Target, a YkgJ family cysteine cluster protein from Anaerobacillus (possibly one domain of it): MITFDTNYKQILTNACLHCRDPYFLPANPTFIHAGCCSYSPVLGLFEIYQMIKDGNREYFINTIYNHKAATIKPYEIIIHANVHPQFDQLSLNHLSHIEKADIRLQYSVCQFFEPQKGCGLPGNYKNTTCRSFICLSVEDQLDEQRKSQLKKWNTLIYQEVKTFVKQHRKALQSFGMNLQTDVQSVLNYLEVEGSKN

Starting binder, a nanobody: EVQLQASGGGFVQPGGSLRLSCAASGSTSRFFIRGWFRQAPGKEREFVSAILRFGAEESYYADSVKGRFTISRDNSKNTVYLQMNSLRAEDTATYYCAPSARLLKSSGYPYWGQGTQVTVSS

A model of the two together, with the target as the first chain:
Amino acid sequence: MITFDTNYKQILTNACLHCRDPYFLPANPTFIHAGCCSYSPVLGLFEIYQMIKDGNREYFINTIYNHKAATIKPYEIIIHANVHPQFDQLSLNHLSHIEKADIRLQYSVCQFFEPQKGCGLPGNYKNTTCRSFICLSVEDQLDEQRKSQLKKWNTLIYQEVKTFVKQHRKALQSFGMNLQTDVQSVLNYLEVEGSKN
Amino acid sequence: EVQLQASGGGFVQPGGSLRLSCAASGSTSRFFIRGWFRQAPGKEREFVSAILRFGAEESYYADSVKGRFTISRDNSKNTVYLQMNSLRAEDTATYYCAPSARLLKSSGYPYWGQGTQVTVSS
Repeated sequence: MITFDTNYKQILTNACLHCRDPYFLPANPTFIHAGCCSYSPVLGLFEIYQMIKDGNREYFINTIYNHKAATIKPYEIIIHANVHPQFDQLSLNHLSHIEKADIRLQYSVCQFFEPQKGCGLPGNYKNTTCRSFICLSVEDQLDEQRKSQLKKWNTLIYQEVKTFVKQHRKALQSFGMNLQTDVQSVLNYLEVEGSKN
Repeated sequence: EVQLQASGGGFVQPGGSLRLSCAASGSTSRFFIRGWFRQAPGKEREFVSAILRFGAEESYYADSVKGRFTISRDNSKNTVYLQMNSLRAEDTATYYCAPSARLLKSSGYPYWGQGTQVTVSS
């Protein structure tokens, strides 16, 4: 089932639970089949703002910021995908960095992927890439009007997030605040932005 | 059917600079990595640079261009850029962009498009 979420300009679908797209097959058929959820999501100021706007500061701290697989950067958080241990057993010395990165994706599952459910992030907490991406199998089920709608939505959501992040990163930098050194001040800043009209 | 359109080529003297653009027409749903390749007359197509679309920004460069070329992305426009500085005669080639790294190994990759010519000559 494919649902169009007009509030967040994204597709919601359970088709990914049975993804057969050849570009997203895992390296071993016994691995979890996560489809395109093989990447490490990056959560920026806009996604954090969505959590704060919803009153979910505890969710942000416990589920995102303190995640075991998190790398905290000044204005974004990378939640590193879970890489199957067999990847470390491969002899890859003869391969380029991009070839190694591509192979790693075949061994990787996003930390938020839940077997039989799909992505465990609320739709409004997904980053723009995860909100905009549809696999070819899902896209092939869409008529041209819906494909055109998605292109328009992708442009709008990327510009909205880019504008938000540019403005608020600049402001936070001018105050000397960042996620690595003063997470509570960043959250307080975003909470104030959420109270504005 | 997806088509990748490379643009921004031209004639430039050694030491000069050019900026190439790669935009996708059609769907971009299966393309996580965007890469640049080039082909000089009489040579095989070779890898130049790639950038991951998802995750932390990870950029990759062939040794021959490292330090001189910079790849970047603008996902709002579904466009990848290659800034080429300190150009040399050996950089003369038709430049192509390609999607996912998984597709870079395929000899039958159908999305190459026409490419854009870069000519470095005094």

The site combined a helical patch around the target's Ile98 and Asp102, loops carrying Tyr23, Tyr39 and Phe133 to Leu136, and helical residues such as Glu139 and Tyr158. Numbering is sequential along each chain, with no antibody scheme. All structures and binding effects here are model predictions and should not be taken as experimental results. Each round mutated the best binder so far, the incumbent.

Round 1 changed phenylalanine 32 to leucine, phenylalanine 54 to asparagine, alanine 101 to leucine and arginine 102 to lysine, which was predicted to make the binder less potent. No reliable pose emerged. Phe54 in CDR2 had rested on the target's Tyr39, Thr129 and Phe133, and Arg102 in CDR3 had hydrogen-bonded to the backbone of the target's Tyr23. Smaller side chains may have weakened both anchors.

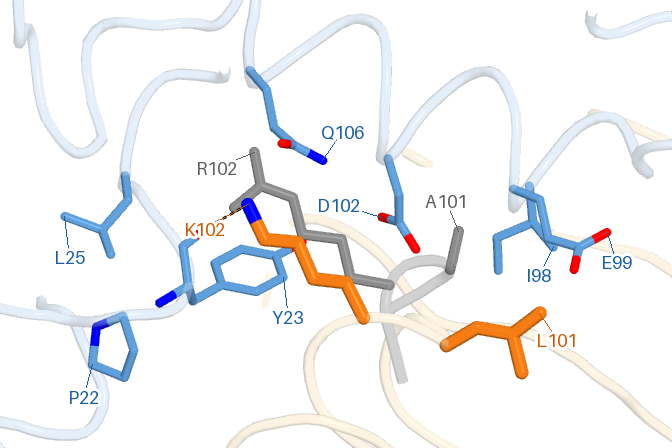
Arginine 102 to lysine and alanine 101 to leucine near the target's Tyr23, Ile98 and Asp102, with old side chains gray, new ones orange and target residues blue. Only one of the repeated predictions is pictured each time, with dashes for its possible hydrogen bonds; the description keeps to bonds found in a majority of the models.

Round 2 changed proline 110 to arginine, and the binder was expected to bind more strongly. The CDR3 proline had made no lasting contact, whereas arginine lay against the target's Leu136 and formed a salt bridge with its Asp140. A long stem ending in a positive charge plausibly suits a hydrophobic residue beside an acid. The pose shifted, and this became the incumbent.

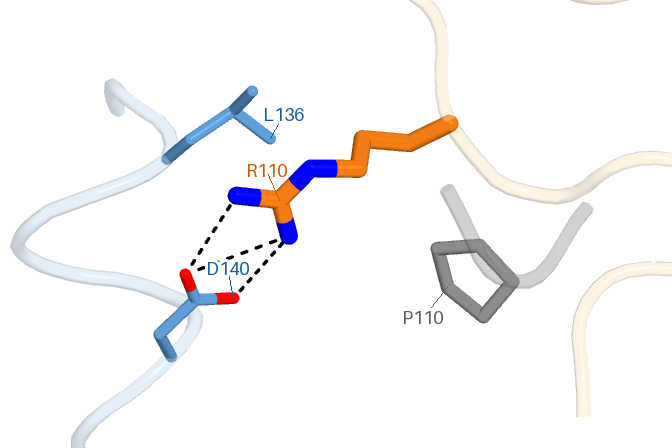
Proline 110 to arginine by the target's Leu136 and Asp140, with the old binder laid onto the new pose.

Round 3 introduced phenylalanine 31 to methionine and lysine 105 to tyrosine, giving the target a far looser predicted partner. Phe31 had touched the target's Leu136, and Lys105 had paired with its Glu99. The variant had no dependable pose, so the lost ring and lost charge were only suspects.

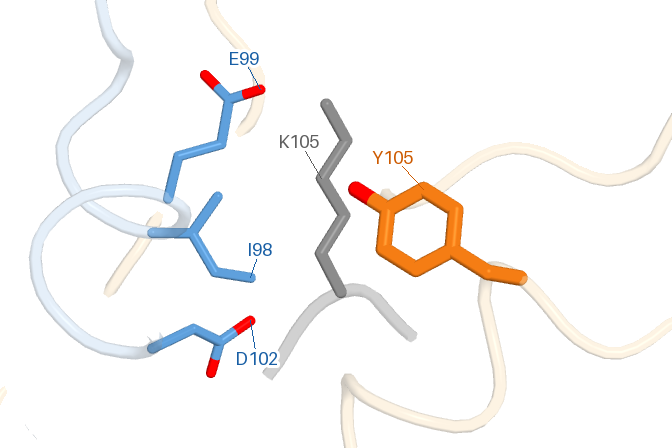
Lysine 105 to tyrosine near the target's Ile98, Glu99 and Asp102, laid onto the earlier pose.

Round 4 combined phenylalanine 32 to lysine, isoleucine 33 to glutamate, glycine 55 to arginine and tyrosine 111 to asparagine, rendering the modelled binder far less potent. Again it found no convincing pose. Phe32 in CDR1 had sat against the target's Tyr39, Thr129 and Phe133, a largely aromatic surface that probably accommodates a charge poorly.

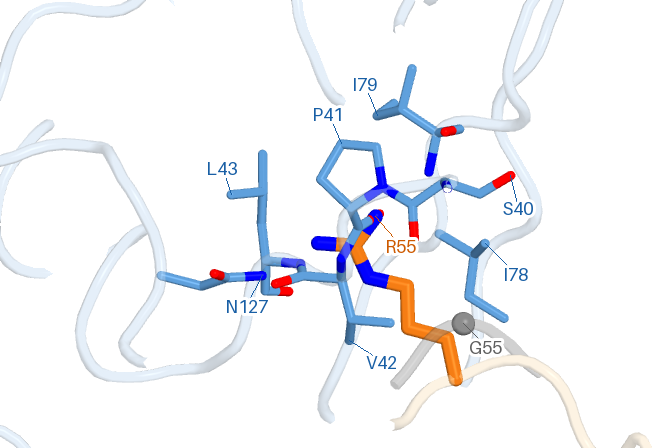
Glycine 55 to arginine near the target's Ser40, Val42 and Ile78, laid onto the earlier pose.

In round 5, with phenylalanine 54 to methionine and serine 107 to glutamate, the binder was predicted to bind more strongly. Methionine kept the ring's contacts with the target's Tyr39, Ser40, Pro41 and Thr129 and also reached Cys130, while the binder's Gly55 gained a backbone hydrogen bond to Ser40. Glu107 gave up serine's bond to the target's Tyr23. A flexible hydrophobe may have fitted better, though neither mutation was tested alone. Both were carried forward.

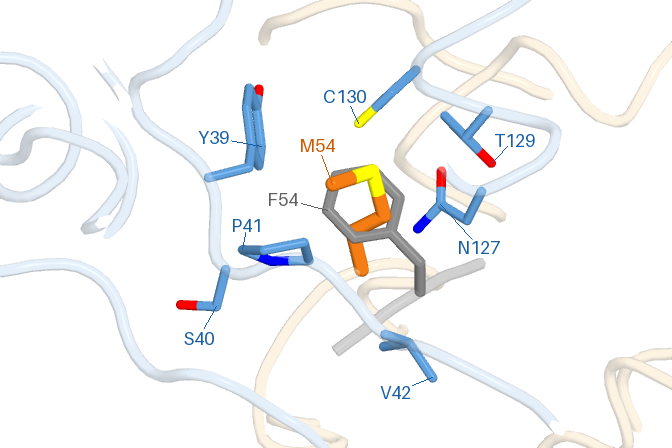
Phenylalanine 54 to methionine among the target's Tyr39, Pro41, Thr129 and Cys130.

Round 6 brought arginine 30 to aspartate, glutamate 57 to lysine, leucine 103 to phenylalanine and tyrosine 111 to aspartate, and the target met a much looser computed partner. The pose moved. Arg30 and Tyr111 lost their bonds to the target's Glu139, and Glu57 its salt bridge to the target's Lys73. Putting acids where Glu139's partners had been probably hurt.

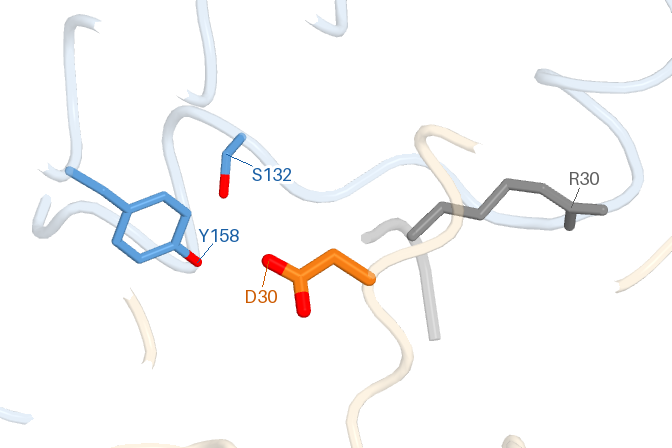
Arginine 30 to aspartate near the target's Ser132 and Tyr158, with the old binder laid onto the new pose.

Round 7 changed only lysine 105 to aspartate, which lowered predicted potency. Lysine's backbone had hydrogen-bonded to the target's Asp102, but aspartate held no contact and the binder shifted. With the target's Glu99 also in this patch, charge repulsion was a reasonable explanation.

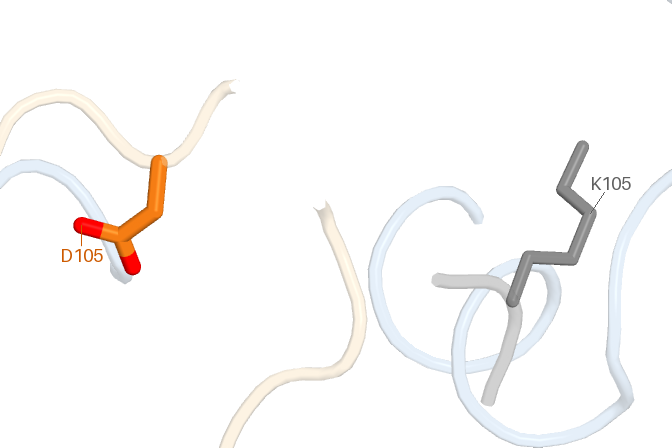
Lysine 105 to aspartate, with the old binder laid onto the new pose and no target residue close enough to draw.

Round 8 made arginine 30 to histidine, methionine 54 to phenylalanine, alanine 56 to glycine and arginine 110 to proline, and the binder was expected to bind less strongly. His30 found the target's Phe133, Cys135 and Leu136 in a shifted pose. However, the two reversions gave up the target's Asp140 and Cys130, consistent with the earlier gains at those positions.

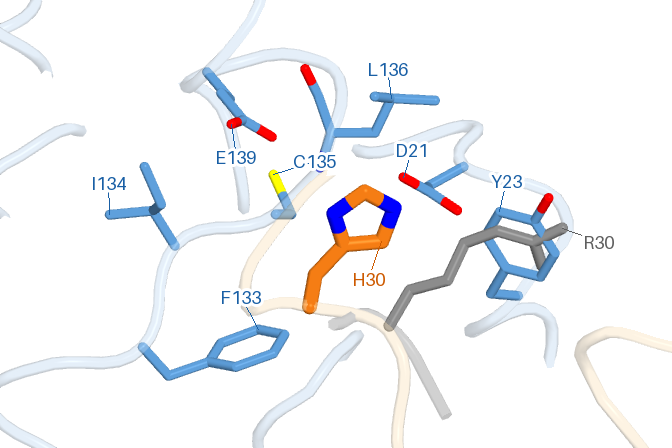
Arginine 30 to histidine by the target's Phe133, Cys135 and Leu136, with the old binder laid onto the new pose.

Round 9 introduced alanine 101 to asparagine and glycine 108 to serine, leaving the target an essentially unchanged partner in the model. Asn101 exchanged the target's Leu136 for Phe24 and made a backbone hydrogen bond to its Tyr39, while Ser108 only grazed the surface. Salt bridges lost elsewhere may have offset this.

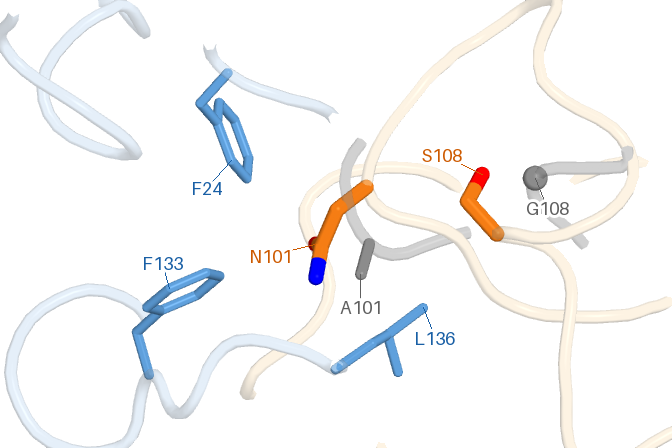
Alanine 101 to asparagine and glycine 108 to serine near the target's Phe24, Phe133 and Leu136.

Round 10 paired glycine 26 to alanine with arginine 53 to isoleucine, and predicted potency stayed about equal. The new methyl group met the target's Thr155 and Tyr158, while isoleucine dropped arginine's marginal contacts. Neither position seemed to bear much load, and the incumbent stayed.

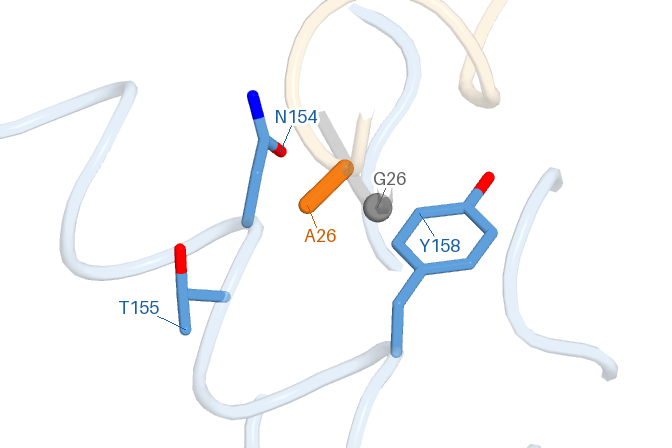
Glycine 26 to alanine beside the target's Asn154, Thr155 and Tyr158.

In round 11, with tyrosine 111 to glycine alone, the binder was computed to bind less strongly. The hydrogen bond to the target's Glu139 vanished, the pose shifted, and bonds to the target's Ile134 and Ser40 went too. The tyrosine may have both gripped the target and steadied CDR3.

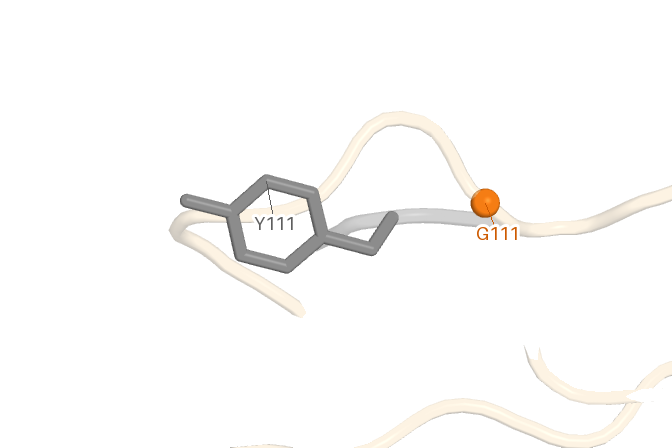
Tyrosine 111 to glycine, with the old binder laid onto the new pose and no target residue within drawing range.

Round 12 combined methionine 54 to leucine, glycine 55 to glutamine, arginine 102 to isoleucine and arginine 110 to threonine, producing a far looser predicted partner. No trustworthy pose remained. The arginines had bridged to the target's Asp21 and Asp140, which short neutral side chains cannot do, although the CDR2 mutations could share the blame.

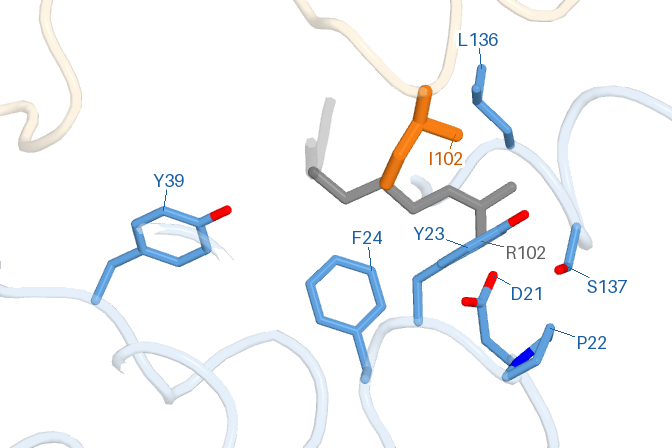
Arginine 102 to isoleucine near the target's Asp21, Tyr23 and Phe24, laid onto the earlier pose.

Round 13 changed phenylalanine 32 to tryptophan and arginine 53 to tyrosine, making the modelled binder less potent. Tryptophan kept the target's Tyr39, Thr129 and Phe133 but lost Cys36, and Tyr53 made no stable contact. Since position 53 had tolerated isoleucine, an oversized ring at 32 was the likelier cause.

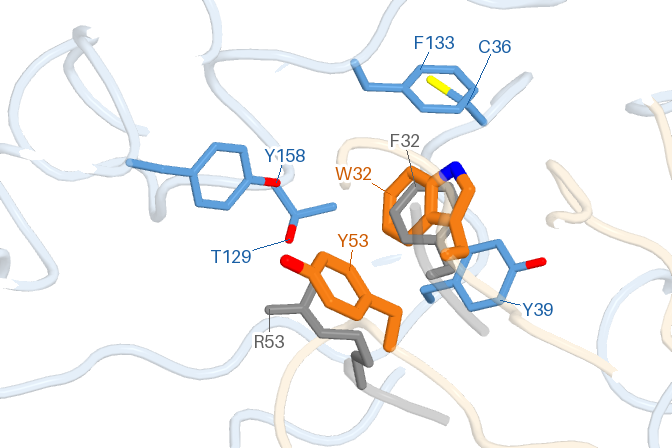
Phenylalanine 32 to tryptophan and arginine 53 to tyrosine near the target's Cys36, Tyr39, Phe133 and Tyr158.

Round 14 made arginine 30 to glycine, alanine 101 to asparagine, leucine 104 to serine and glycine 108 to serine, and the binder was predicted to bind more strongly. In a shifted pose, Gly30 bonded through its backbone to the target's Ile134 and Glu139, and the binder's Ser27 and Ser29 engaged Glu139 and Leu150 respectively. Ser104 added a side-chain hydrogen bond to the target's Asp102, while Asn101 and Ser108 rested on its Tyr23. That last pair had been neutral in round 9, which pointed to positions 30 and 104 or to the combination. All four entered the incumbent.

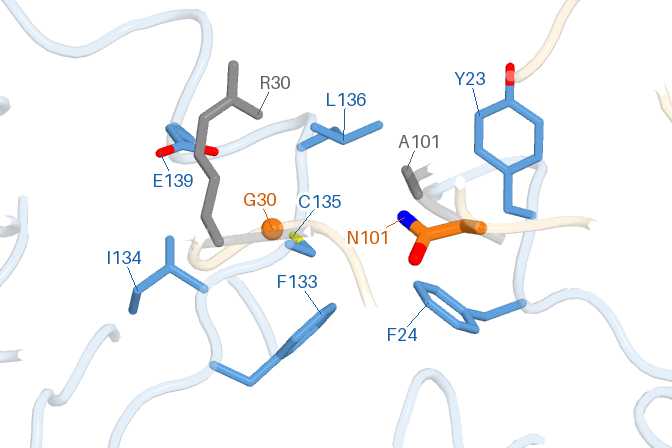
Arginine 30 to glycine and alanine 101 to asparagine near the target's Tyr23, Phe24, Ile134 and Glu139, with the old binder laid onto the new pose.

Round 15 introduced leucine 52 to isoleucine and arginine 53 to valine, leaving a roughly unchanged predicted partner. Arg53 had by then been hydrogen-bonding to the target's Ser132 and Tyr158. Valine lost those bonds, but Ile52 reached the target's Tyr39, perhaps compensating. Neither was kept.

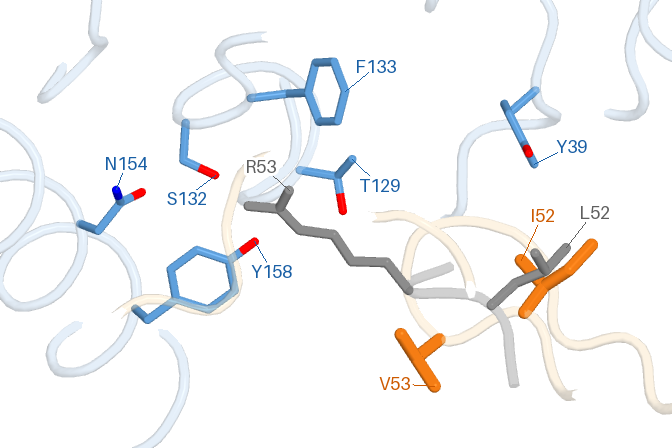
Arginine 53 to valine and leucine 52 to isoleucine near the target's Tyr39, Ser132 and Tyr158.

Round 16 combined glycine 30 to phenylalanine, phenylalanine 31 to asparagine, glycine 55 to phenylalanine and tyrosine 111 to phenylalanine, reducing computed potency. Phe30 lay on the target's Asn154 and Tyr158 without glycine's backbone bonds, and Asn31 left the target's Leu136 for Ser132 and its neighbors. The new contacts apparently did not repay the disturbance to CDR1.

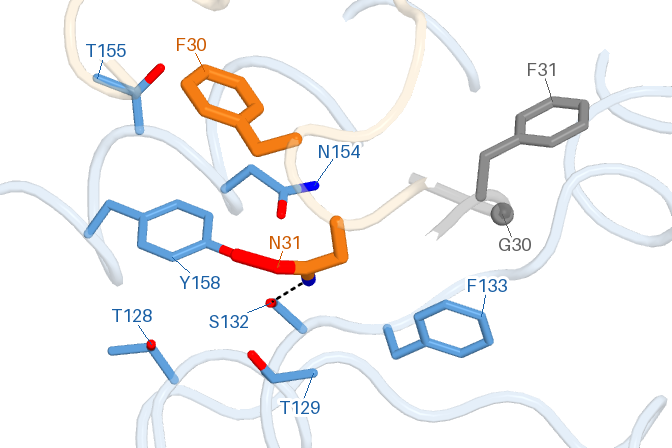
Glycine 30 to phenylalanine and phenylalanine 31 to asparagine near the target's Ser132, Asn154 and Tyr158, with the old binder laid onto the new pose.

In round 17, with alanine 56 to tyrosine and leucine 103 to aspartate, the binder was expected to bind far less strongly. Tyr56 added the target's Ser40 and His80, but the pose moved and Asp103 lost leucine's contacts with the target's Ile98 and Asp102. An acid probably suited neither that hydrophobe nor that like charge.

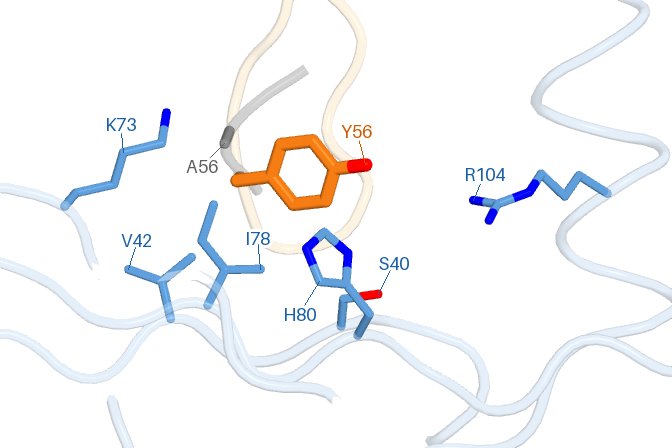
Alanine 56 to tyrosine by the target's Ser40, Ile78 and His80.

Round 18 brought phenylalanine 31 to isoleucine, alanine 56 to glycine, leucine 103 to isoleucine and serine 104 to tryptophan, giving a much looser modelled partner. Ile31 lost the target's Leu136, Gly56 only brushed its Ile78, and the binder's Phe32 lost the target's Phe24 and Cys36. Ile103 and Trp104 still touched the target's Ile98, though serine's bonds to Asp102 were gone. The contacts did not fully explain so large a drop.

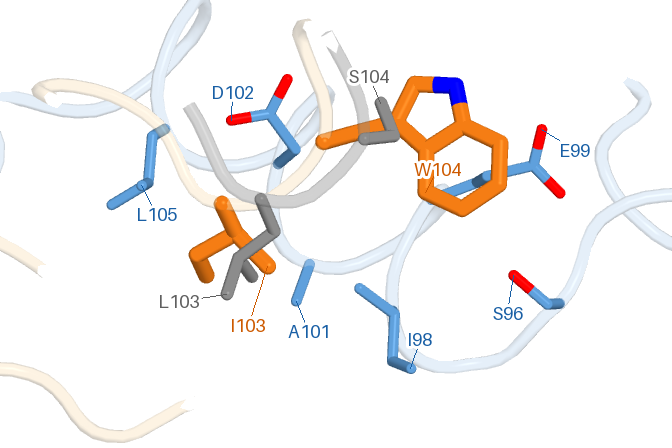
Serine 104 to tryptophan and leucine 103 to isoleucine against the target's Ile98, Glu99 and Asp102.

The best design overall came from round 14 and included the mutations from rounds 2 and 5. It was predicted to bind far better than the start, with moderate confidence in the interface.

Final binder: EVQLQASGGGFVQPGGSLRLSCAASGSTSGFFIRGWFRQAPGKEREFVSAILRMGAEESYYADSVKGRFTISRDNSKNTVYLQMNSLRAEDTATYYCAPSNRLSKSESYRYWGQGTQVTVSS

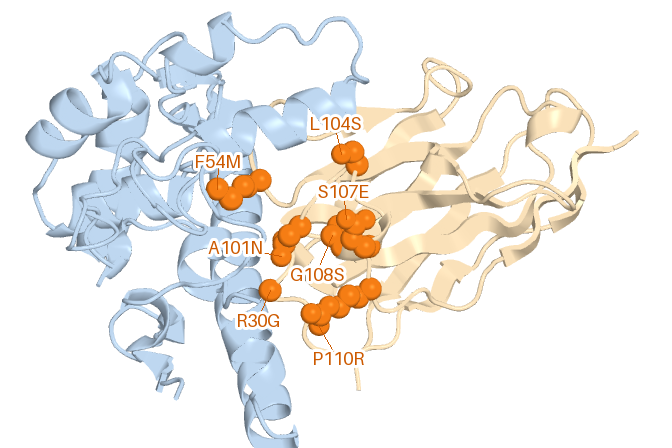
The final complex, with the target pale blue, the binder pale orange and side chains that differ from the start as orange spheres.

For this target, the predictions favored hydrophobic packing bordered by well-placed polar bonds. In CDR1 that meant Gly30 offering its backbone to the target's Ile134 and Glu139, Phe31 on its Leu136, and Phe32 on its Tyr39 and Phe133 patch. In CDR2 it meant a flexible Met54 against the target's Tyr39, Pro41 and Thr129, with small residues at 55 and 56. In CDR3 it meant Arg102 on the target's Tyr23, Leu103 on its Ile98, a small polar Ser104 bonding to its Asp102, and Arg110 spanning its Leu136 and Asp140. Position 53 was more forgiving.

The predictions disfavored aspartate at binder position 105 and glycine at 111, each tested alone. Acids at 30, 103 or 111, and any replacement of Phe31, Phe32 or Arg102, also accompanied predicted losses, but always alongside other mutations, so those warnings were less certain.